Scientist: The target is mouse fibroblast growth factor 6, and the starting design is a 91-residue minibinder.

Target: SPAGARANGTLLDSRGWGTLLSRSRAGLAGEISGVNWESGYLVGIKRQRRLYCNVGIGFHLQVPPDGRISGTHEENPYSLLEISTVERGVVSLFGVKSALFIAMNSKGRLYTTPSFHDECKFRETLLPNNYNAYESDLYRGTYIALSKYGRVKRGSKVSPIMTVTHFLPRI

Starting binder: MSDQERWDMLNEQFEDLFRVFHRIDRMLTRVDDAQIAVERIQDAVDPGDGRILRALARILRRLDRIEDRIEGDMDNVHMVMEFLLEQMAQL

Modelled complex:
């Protein structure tokens, strides 16, 4: 049979923020309390998250060892990403198990690389629906996107208004 | 026809379509690979070779149209697969 049910869309509601400072799962609660996650002293902060895109049957972005980025409906080890702040509002996305960075080239194509460089930089923007969009820092106007089938869509053929570019970071 | 026999028939049809879906997915991968190869050639061509650059651009446009058609075929297969799942869920 085809893939199973859609993954849970969120881990926390808004009321839990203050209480979670004392029991933080990822240190984010302390940083939220400090509220300057956009400041330069937060550069280098690392978060481990799975990026959920609510298209089709629901997919998490994955970085398998062969470097073929795609969406997976089931959580697996290759969907765990280390999101690191490299500049204000700019992150890198690193496949923890595969040890590969996600990158975007000048044609709007996603690829993977073991070494960090400027094409690995993405602007992380919070959208009104509480999802994030990830726009190439070097090639503005191109976005990480998944089709309703879990295939990567060319970043130059999408825009942040389209749900294919919307990713929810999940633990 | 019994519910079990109907379920078995629908499941067989679904599995057949699932194999077609995977074949279409492989076709899209081949189109992606071809596009990348042409783009690499395009990047390597002397900027003054306008005839070659225009030919490569035409090839890329044709590959984009092929990709769009294949994605449409994928949409059609997906719709039938969803229908079959709905029918199976009623049994």
């Amino acid at each position: 049979s085809p893939a199973g049910a859609r993954a849970n869309g969120t881990l926390l509601d808004s009321r839990g923020w203050g209480t979670l400072l004392s029991r933080s799962r990822a240190g984010l609660a302390g940083e939220i309390s400090g509220v300057n996650w956009e400041s330069g002293y937060l550069v280098g902060i690392k978060r481990q998250r799975r990026l959920y895109c609510n298209v089709g049957i629901g997919f998490h972005l994955q970085v398998p060892p062969d470097g073929r980025i795609s969406g997976t409906h089931e959580e697996n080890p290759y969907s765990l990403l280390e999101i690191s702040t490299v500049e204000r509002g700019v992150v890198s996305l690193f496949g923890v198990k595969s040890a590969l960075f996600i990158a975007m080239n000048s044609k709007g194509r996603l690829y993977t690389t073991p070494s960090f460089h400027d094409e690995c930089k993405f602007r992380e923007t919070l959208l009104p629906n509480n999802y994030n969009a990830y726009e190439s820092d070097l090639y503005r106007g191109t976005y990480i996107a998944l089709s309703k089938y879990g295939r990567v869509k060319r970043g130059s053929k999408v825009s942040p208004i389209m749900t294919v570019t919307h990713f929810l970071p999940r633990i | 026809m019994s519910d079990q026999e109907r379920w078995d028939m629908l499941n067989e049809q679904f599995e057949d379509l699932f194999r077609v879906f995977h074949r279409i997915d492989r076709m899209l991968t081949r189109v992606d690979d071809a596009q990348i190869a042409v783009e690499r050639i395009q990047d390597a061509v002397d900027p003054g070779d306008g005839r070659i650059l225009r030919a490569l651009a035409r090839i890329l446009r044709r590959l984009d149209r092929i990709e769009d058609r294949i994605e449409g075929d994928m949409d059609n297969v997906h719709m039938v697969m969803e229908f079959l799942l709905e029918q199976m869920a009623q049994l």

What is the site like?

Colleague: It is strongly basic. Acidic side chains on two binder helices pair with the target's K107, R109, K148, R151, R154 and K157, while binder F21, M74, D75 and H78 surround target Y149. All structures and binding effects here are computed, and confirming them would take experiments.

Scientist: What does D75Y do, on the binder's second helix?

Colleague: It leaves predicted binding about the same. The aspartate forms a salt bridge with target K148 and hydrogen bonds with Y149, whereas the tyrosine just rests against K148. That packing may offset the lost polar contacts. The starting design remains the reference, meaning the best so far, on which each new design is built.

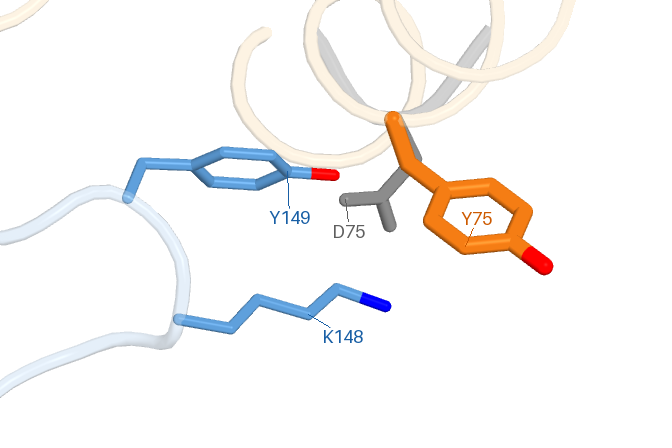
D75Y, with the old side chain gray, the new one orange, and target K148 and Y149 blue. These views use one predicted model apiece and draw its polar contacts as dashes; the discussion ignores those that don't recur across predictions.

Scientist: And T29D, on the first helix?

Colleague: That substitution is predicted to stabilize the complex, and it enters the reference. Threonine only grazes target R151, but aspartate forms salt bridges with both R151 and R68, so charge matching probably helps. The binder also shifts, pairing its E39 with target R154.

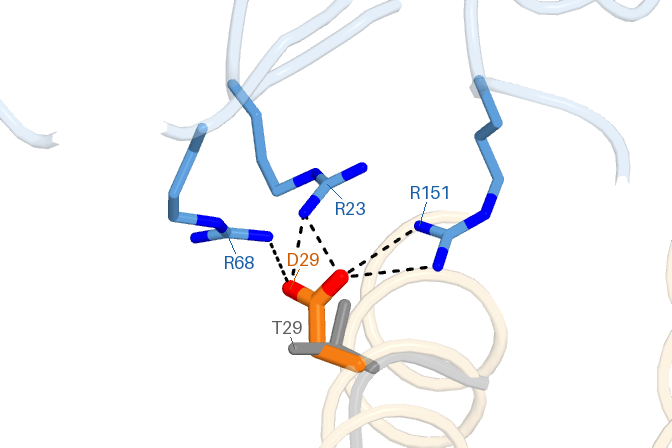
T29D with target R23, R68 and R151, the old binder overlaid on the new pose.

Scientist: What about L85M, near the end of the second helix?

Colleague: Predicted binding is essentially unchanged, so leucine stays. The side chain trades one target leucine for another, L12 for L21. The repositioned binder gains contacts early in its first helix but loses polar links to target K107 and R154.

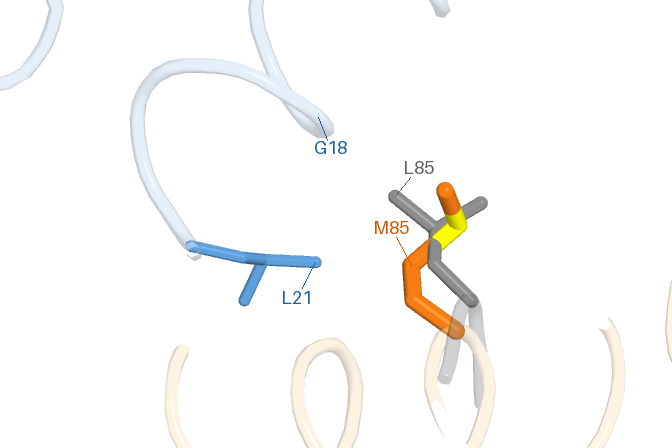
L85M with target G18 and L21, the old binder overlaid on the new pose.

Scientist: How does D25R + D29W + L85F fare?

Colleague: It is predicted to bind far worse and is dropped. The binder cannot be placed reliably, so its new contacts are unknown. In the reference, binder D25 and D29 both pair with target R151, and binder L85 touches target L12. Removing two acids and putting a positive charge near an arginine is a plausible cause, though no substitution is isolated.

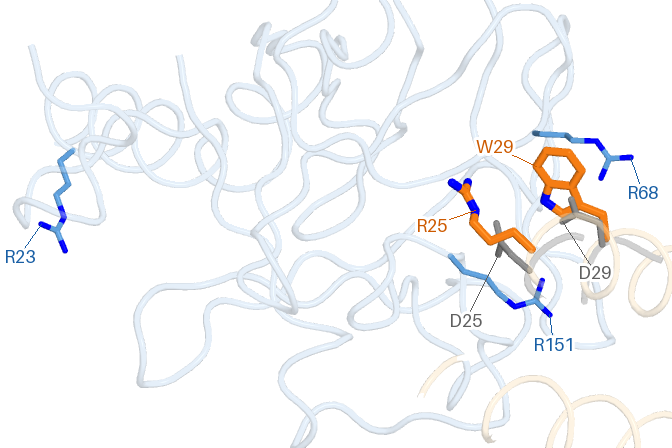
D25R and D29W with target R23, R68 and R151.

Scientist: What happens with F18M + D32Y + D68T?

Colleague: The predicted effect is neutral, and the reference stands. Binder position 18 has no lasting contact either way. Position 32 swaps its salt bridge to target R151 for packing against target R68, while binder position 68 loses its bridge to target K157. In the shifted pose, a new bridge from binder D33 to target R68 may partly compensate.

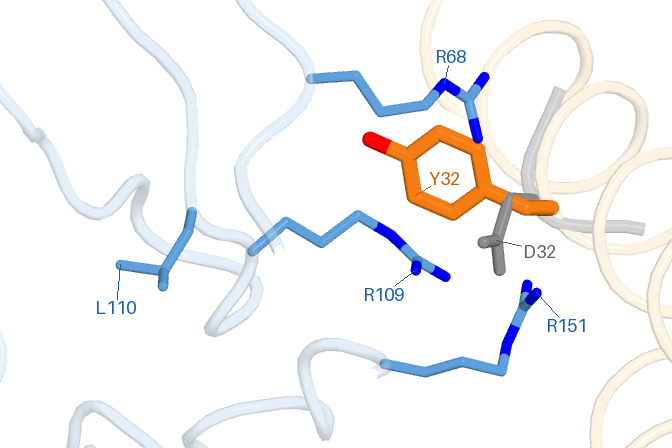
D32Y with target R68, R109, L110 and R151.

Scientist: And D32E alone?

Colleague: This design is predicted to bind better and becomes the reference. Both acids pair with target R151 from the first helix, so the contacts alone don't explain the gain. The pose shifts, and glutamate's extra methylene may allow a more comfortable geometry.

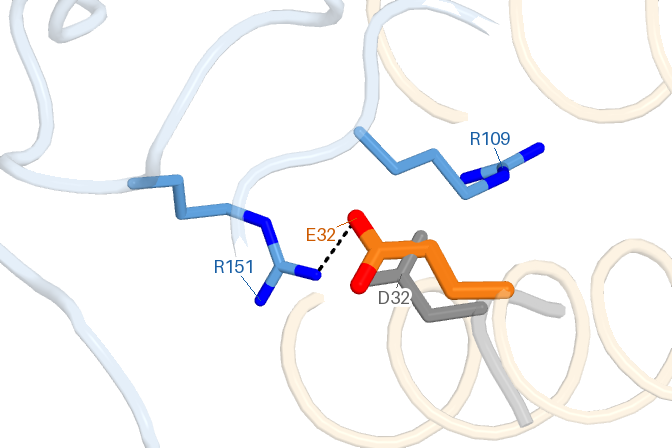
D32E with target R109 and R151.

Scientist: What does Q35W do, one turn further along?

Colleague: It makes little predicted difference, so glutamine is retained. A hydrogen bond to target R109 gives way to tryptophan packing against K107 and R154. The binder moves, gaining a hydrogen bond to target N105 but losing two polar links to R151, apparently an even trade.

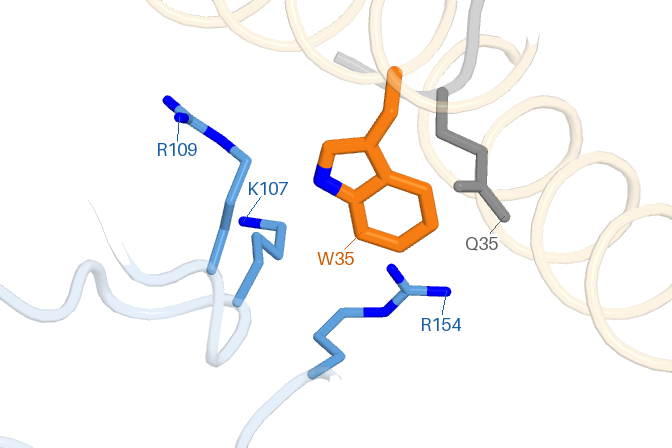
Q35W with target K107, R109 and R154.

Scientist: How about W7Y + D29T + E32D?

Colleague: Together they are predicted to destabilize the complex, and none is kept. Binder position 7 has no stable target contact with either ring. Position 29 falls from salt bridges with target R68 and R151 to a hydrogen bond with R151, while the shorter acid at 32 still pairs with R151. Undoing both earlier gains probably explains the loss.

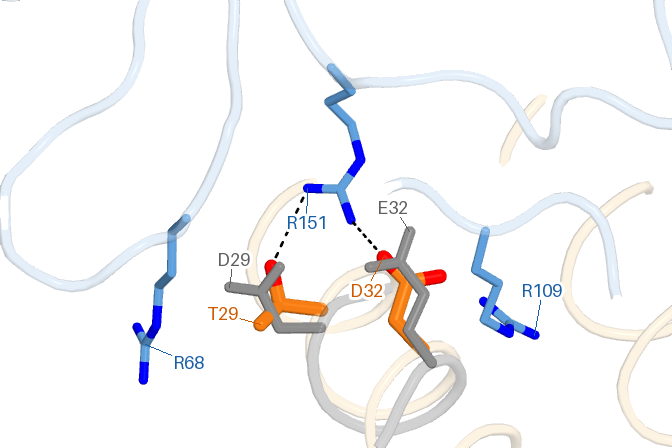
D29T and E32D with target R68, R109 and R151.

Scientist: And F18R + D29T + E86D?

Colleague: That design is predicted to bind slightly worse, so the reference holds. Binder positions 18 and 86 engage the target consistently neither before nor after. Threonine 29 again offers target R151 only a hydrogen bond, and binder D75 loses its bridge to target K148. Weaker charge pairing is a reasonable suspect.

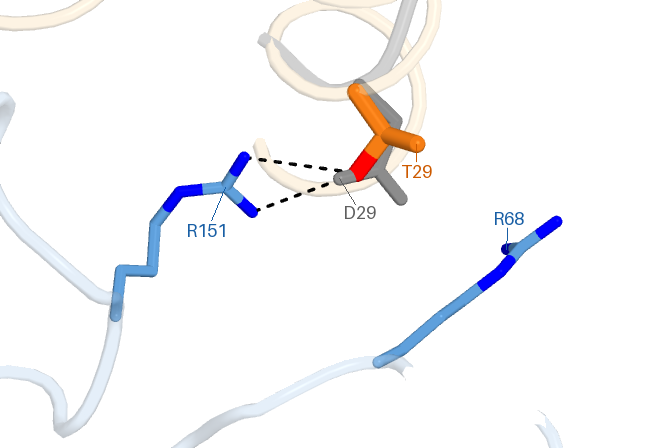
D29T with target R68 and R151.

Scientist: What comes of N11L + D73Y + E86D?

Colleague: No real change in binding is predicted, and they are not carried forward. None of these binder residues, old or new, keeps a target contact. Elsewhere, binder F18 and H22 reach target T10 and G9 respectively, while the bridge to target K148 disappears.

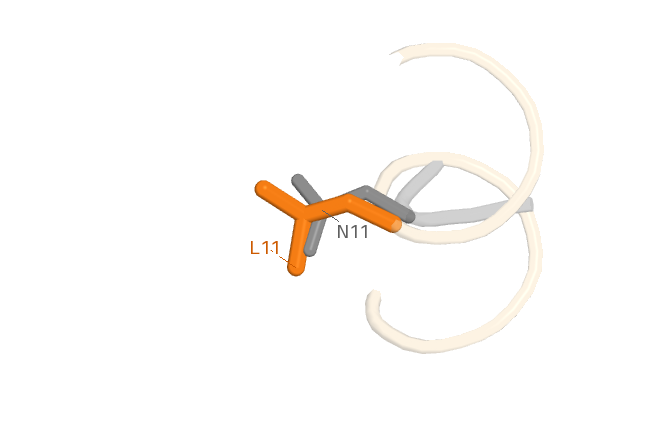
N11L, the old binder overlaid on the new pose, with no target residue near enough to draw.

Scientist: What about L28D + E67T + H78Y?

Colleague: The combination is predicted to destabilize the complex greatly and is discarded. Binder position 28 exchanges packing against target R151 for a salt bridge. Position 67 loses its bridges to target R154 and K157, with threonine only brushing the latter. Tyrosine 78 keeps histidine's contact with target Y149 and adds K148, and the pose shifts. Losing E67 may be costly, or another acid may crowd those around R151, but these effects cannot be separated.

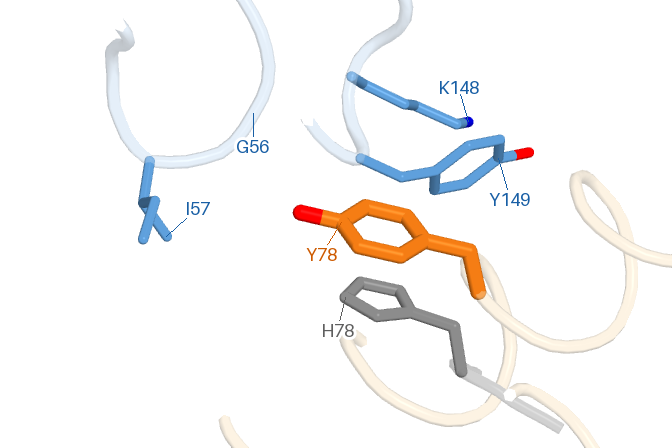
H78Y with target G56, I57, K148 and Y149.

Scientist: And E82M, on the second helix?

Colleague: Predicted binding stays level, so the reference is unchanged. Neither glutamate nor methionine settles against the target here, although binder D25 gains some packing with target R151.

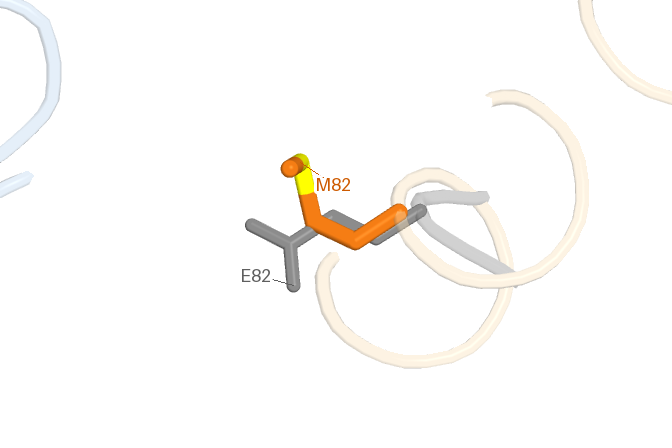
E82M, with no target residue near enough to draw.

Scientist: How does H78S + E82M + E86D compare?

Colleague: It is predicted to bind better, and all three substitutions join the reference. Where histidine lies against target Y149, serine also hydrogen bonds to it and touches target W17. Binder positions 82 and 86, previously unengaged, now take part: methionine nestles against target W17, L20 and L21, and aspartate pairs with target R25. On the binder's first helix, F18 and F21 also reach target W17, and binder H22 meets target L11.

The small serine may let this hydrophobic patch approach, giving methionine something to cover. E82M alone and E86D in other combinations bring no predicted gain, which suggests cooperation, but H78S is not examined alone.

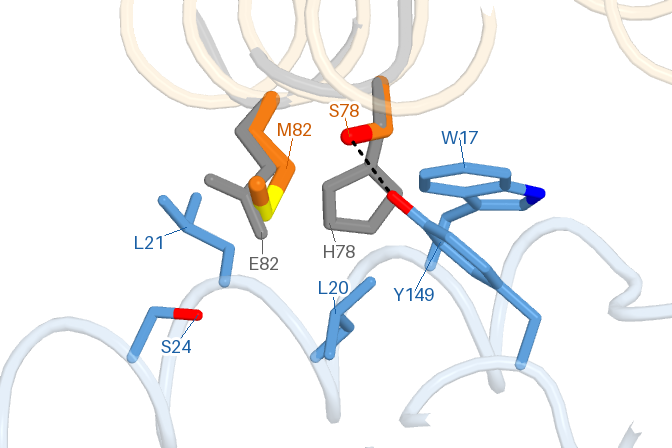
H78S and E82M with target W17, L20, L21, S24 and Y149, the old binder overlaid on the new pose.

Scientist: What does S78W do?

Colleague: It is predicted to destabilize the complex, so serine stays. Tryptophan leans on target I57 and Y149 but lacks serine's hydrogen bond and its contact with target W17. The pose shifts, and binder F14, F18 and F21 all lose W17 too. Bulk here seems to obstruct that aromatic cluster.

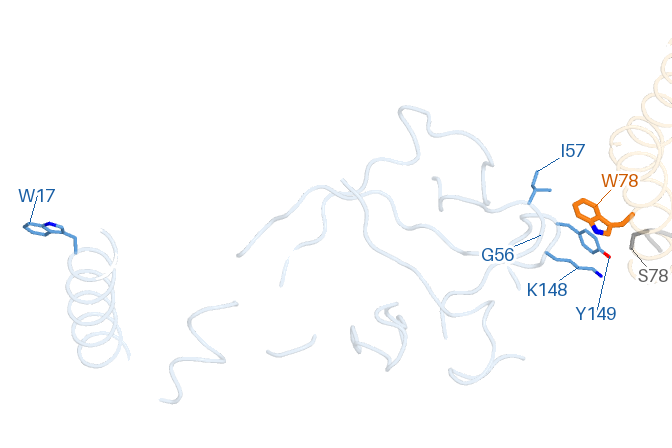
S78W with target W17, G56, I57, K148 and Y149.

Scientist: And I24L, in the first helix?

Colleague: With leucine the design is predicted to bind worse, so isoleucine remains. Neither holds a target contact, suggesting an indirect effect, perhaps through helix packing. Despite some gains elsewhere, binder D25 loses its backbone hydrogen bond with target R151, and binder M74 and M82 lose target Y149 and W17 respectively.

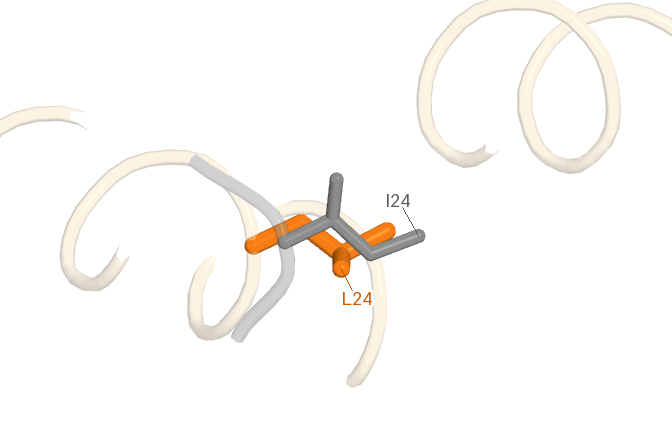
I24L, with no target residue near enough to draw.

Scientist: Which design is best overall?

Colleague: The one carrying T29D + D32E + H78S + E82M + E86D. It is predicted to bind far better than the start, with moderate confidence in the modelled interface.

Final binder: MSDQERWDMLNEQFEDLFRVFHRIDRMLDRVEDAQIAVERIQDAVDPGDGRILRALARILRRLDRIEDRIEGDMDNVSMVMMFLLDQMAQL

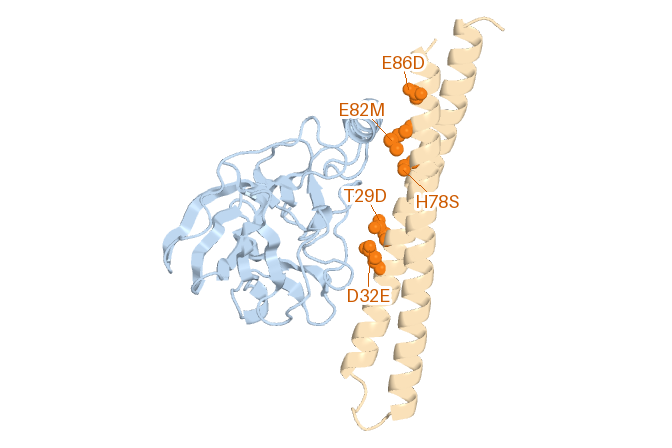
The final complex, with the target pale blue, the binder pale orange, and side chains that differ from the start as orange spheres.

Scientist: So what does this target want from a binder?

Colleague: The predictions favor acids facing its basic surface. Binder D25, D29 and E32 surround target R151, alongside the binder's nonpolar L28, with glutamate preferred over aspartate at 32. Binder E39 and D43 meet target R109 and K107, while binder D64, E67, D68 and E71 cover target R154 and K157.

They also favor hydrophobic cover for target W17 and Y149, supplied by binder F14, F18, F21, M74, M81, M82 and L85. A small hydrogen-bonding residue at 78, methionine at 82 and an aspartate at 86 facing target R25 are favored as a set.

They argue against stripping the acids around target R151, placing tryptophan at binder position 78, or combining L28D + E67T + H78Y. Aromatics at binder positions 35 and 75 offer no predicted advantage, and even a conservative substitution without direct target contact, such as I24L, can weaken modelled binding.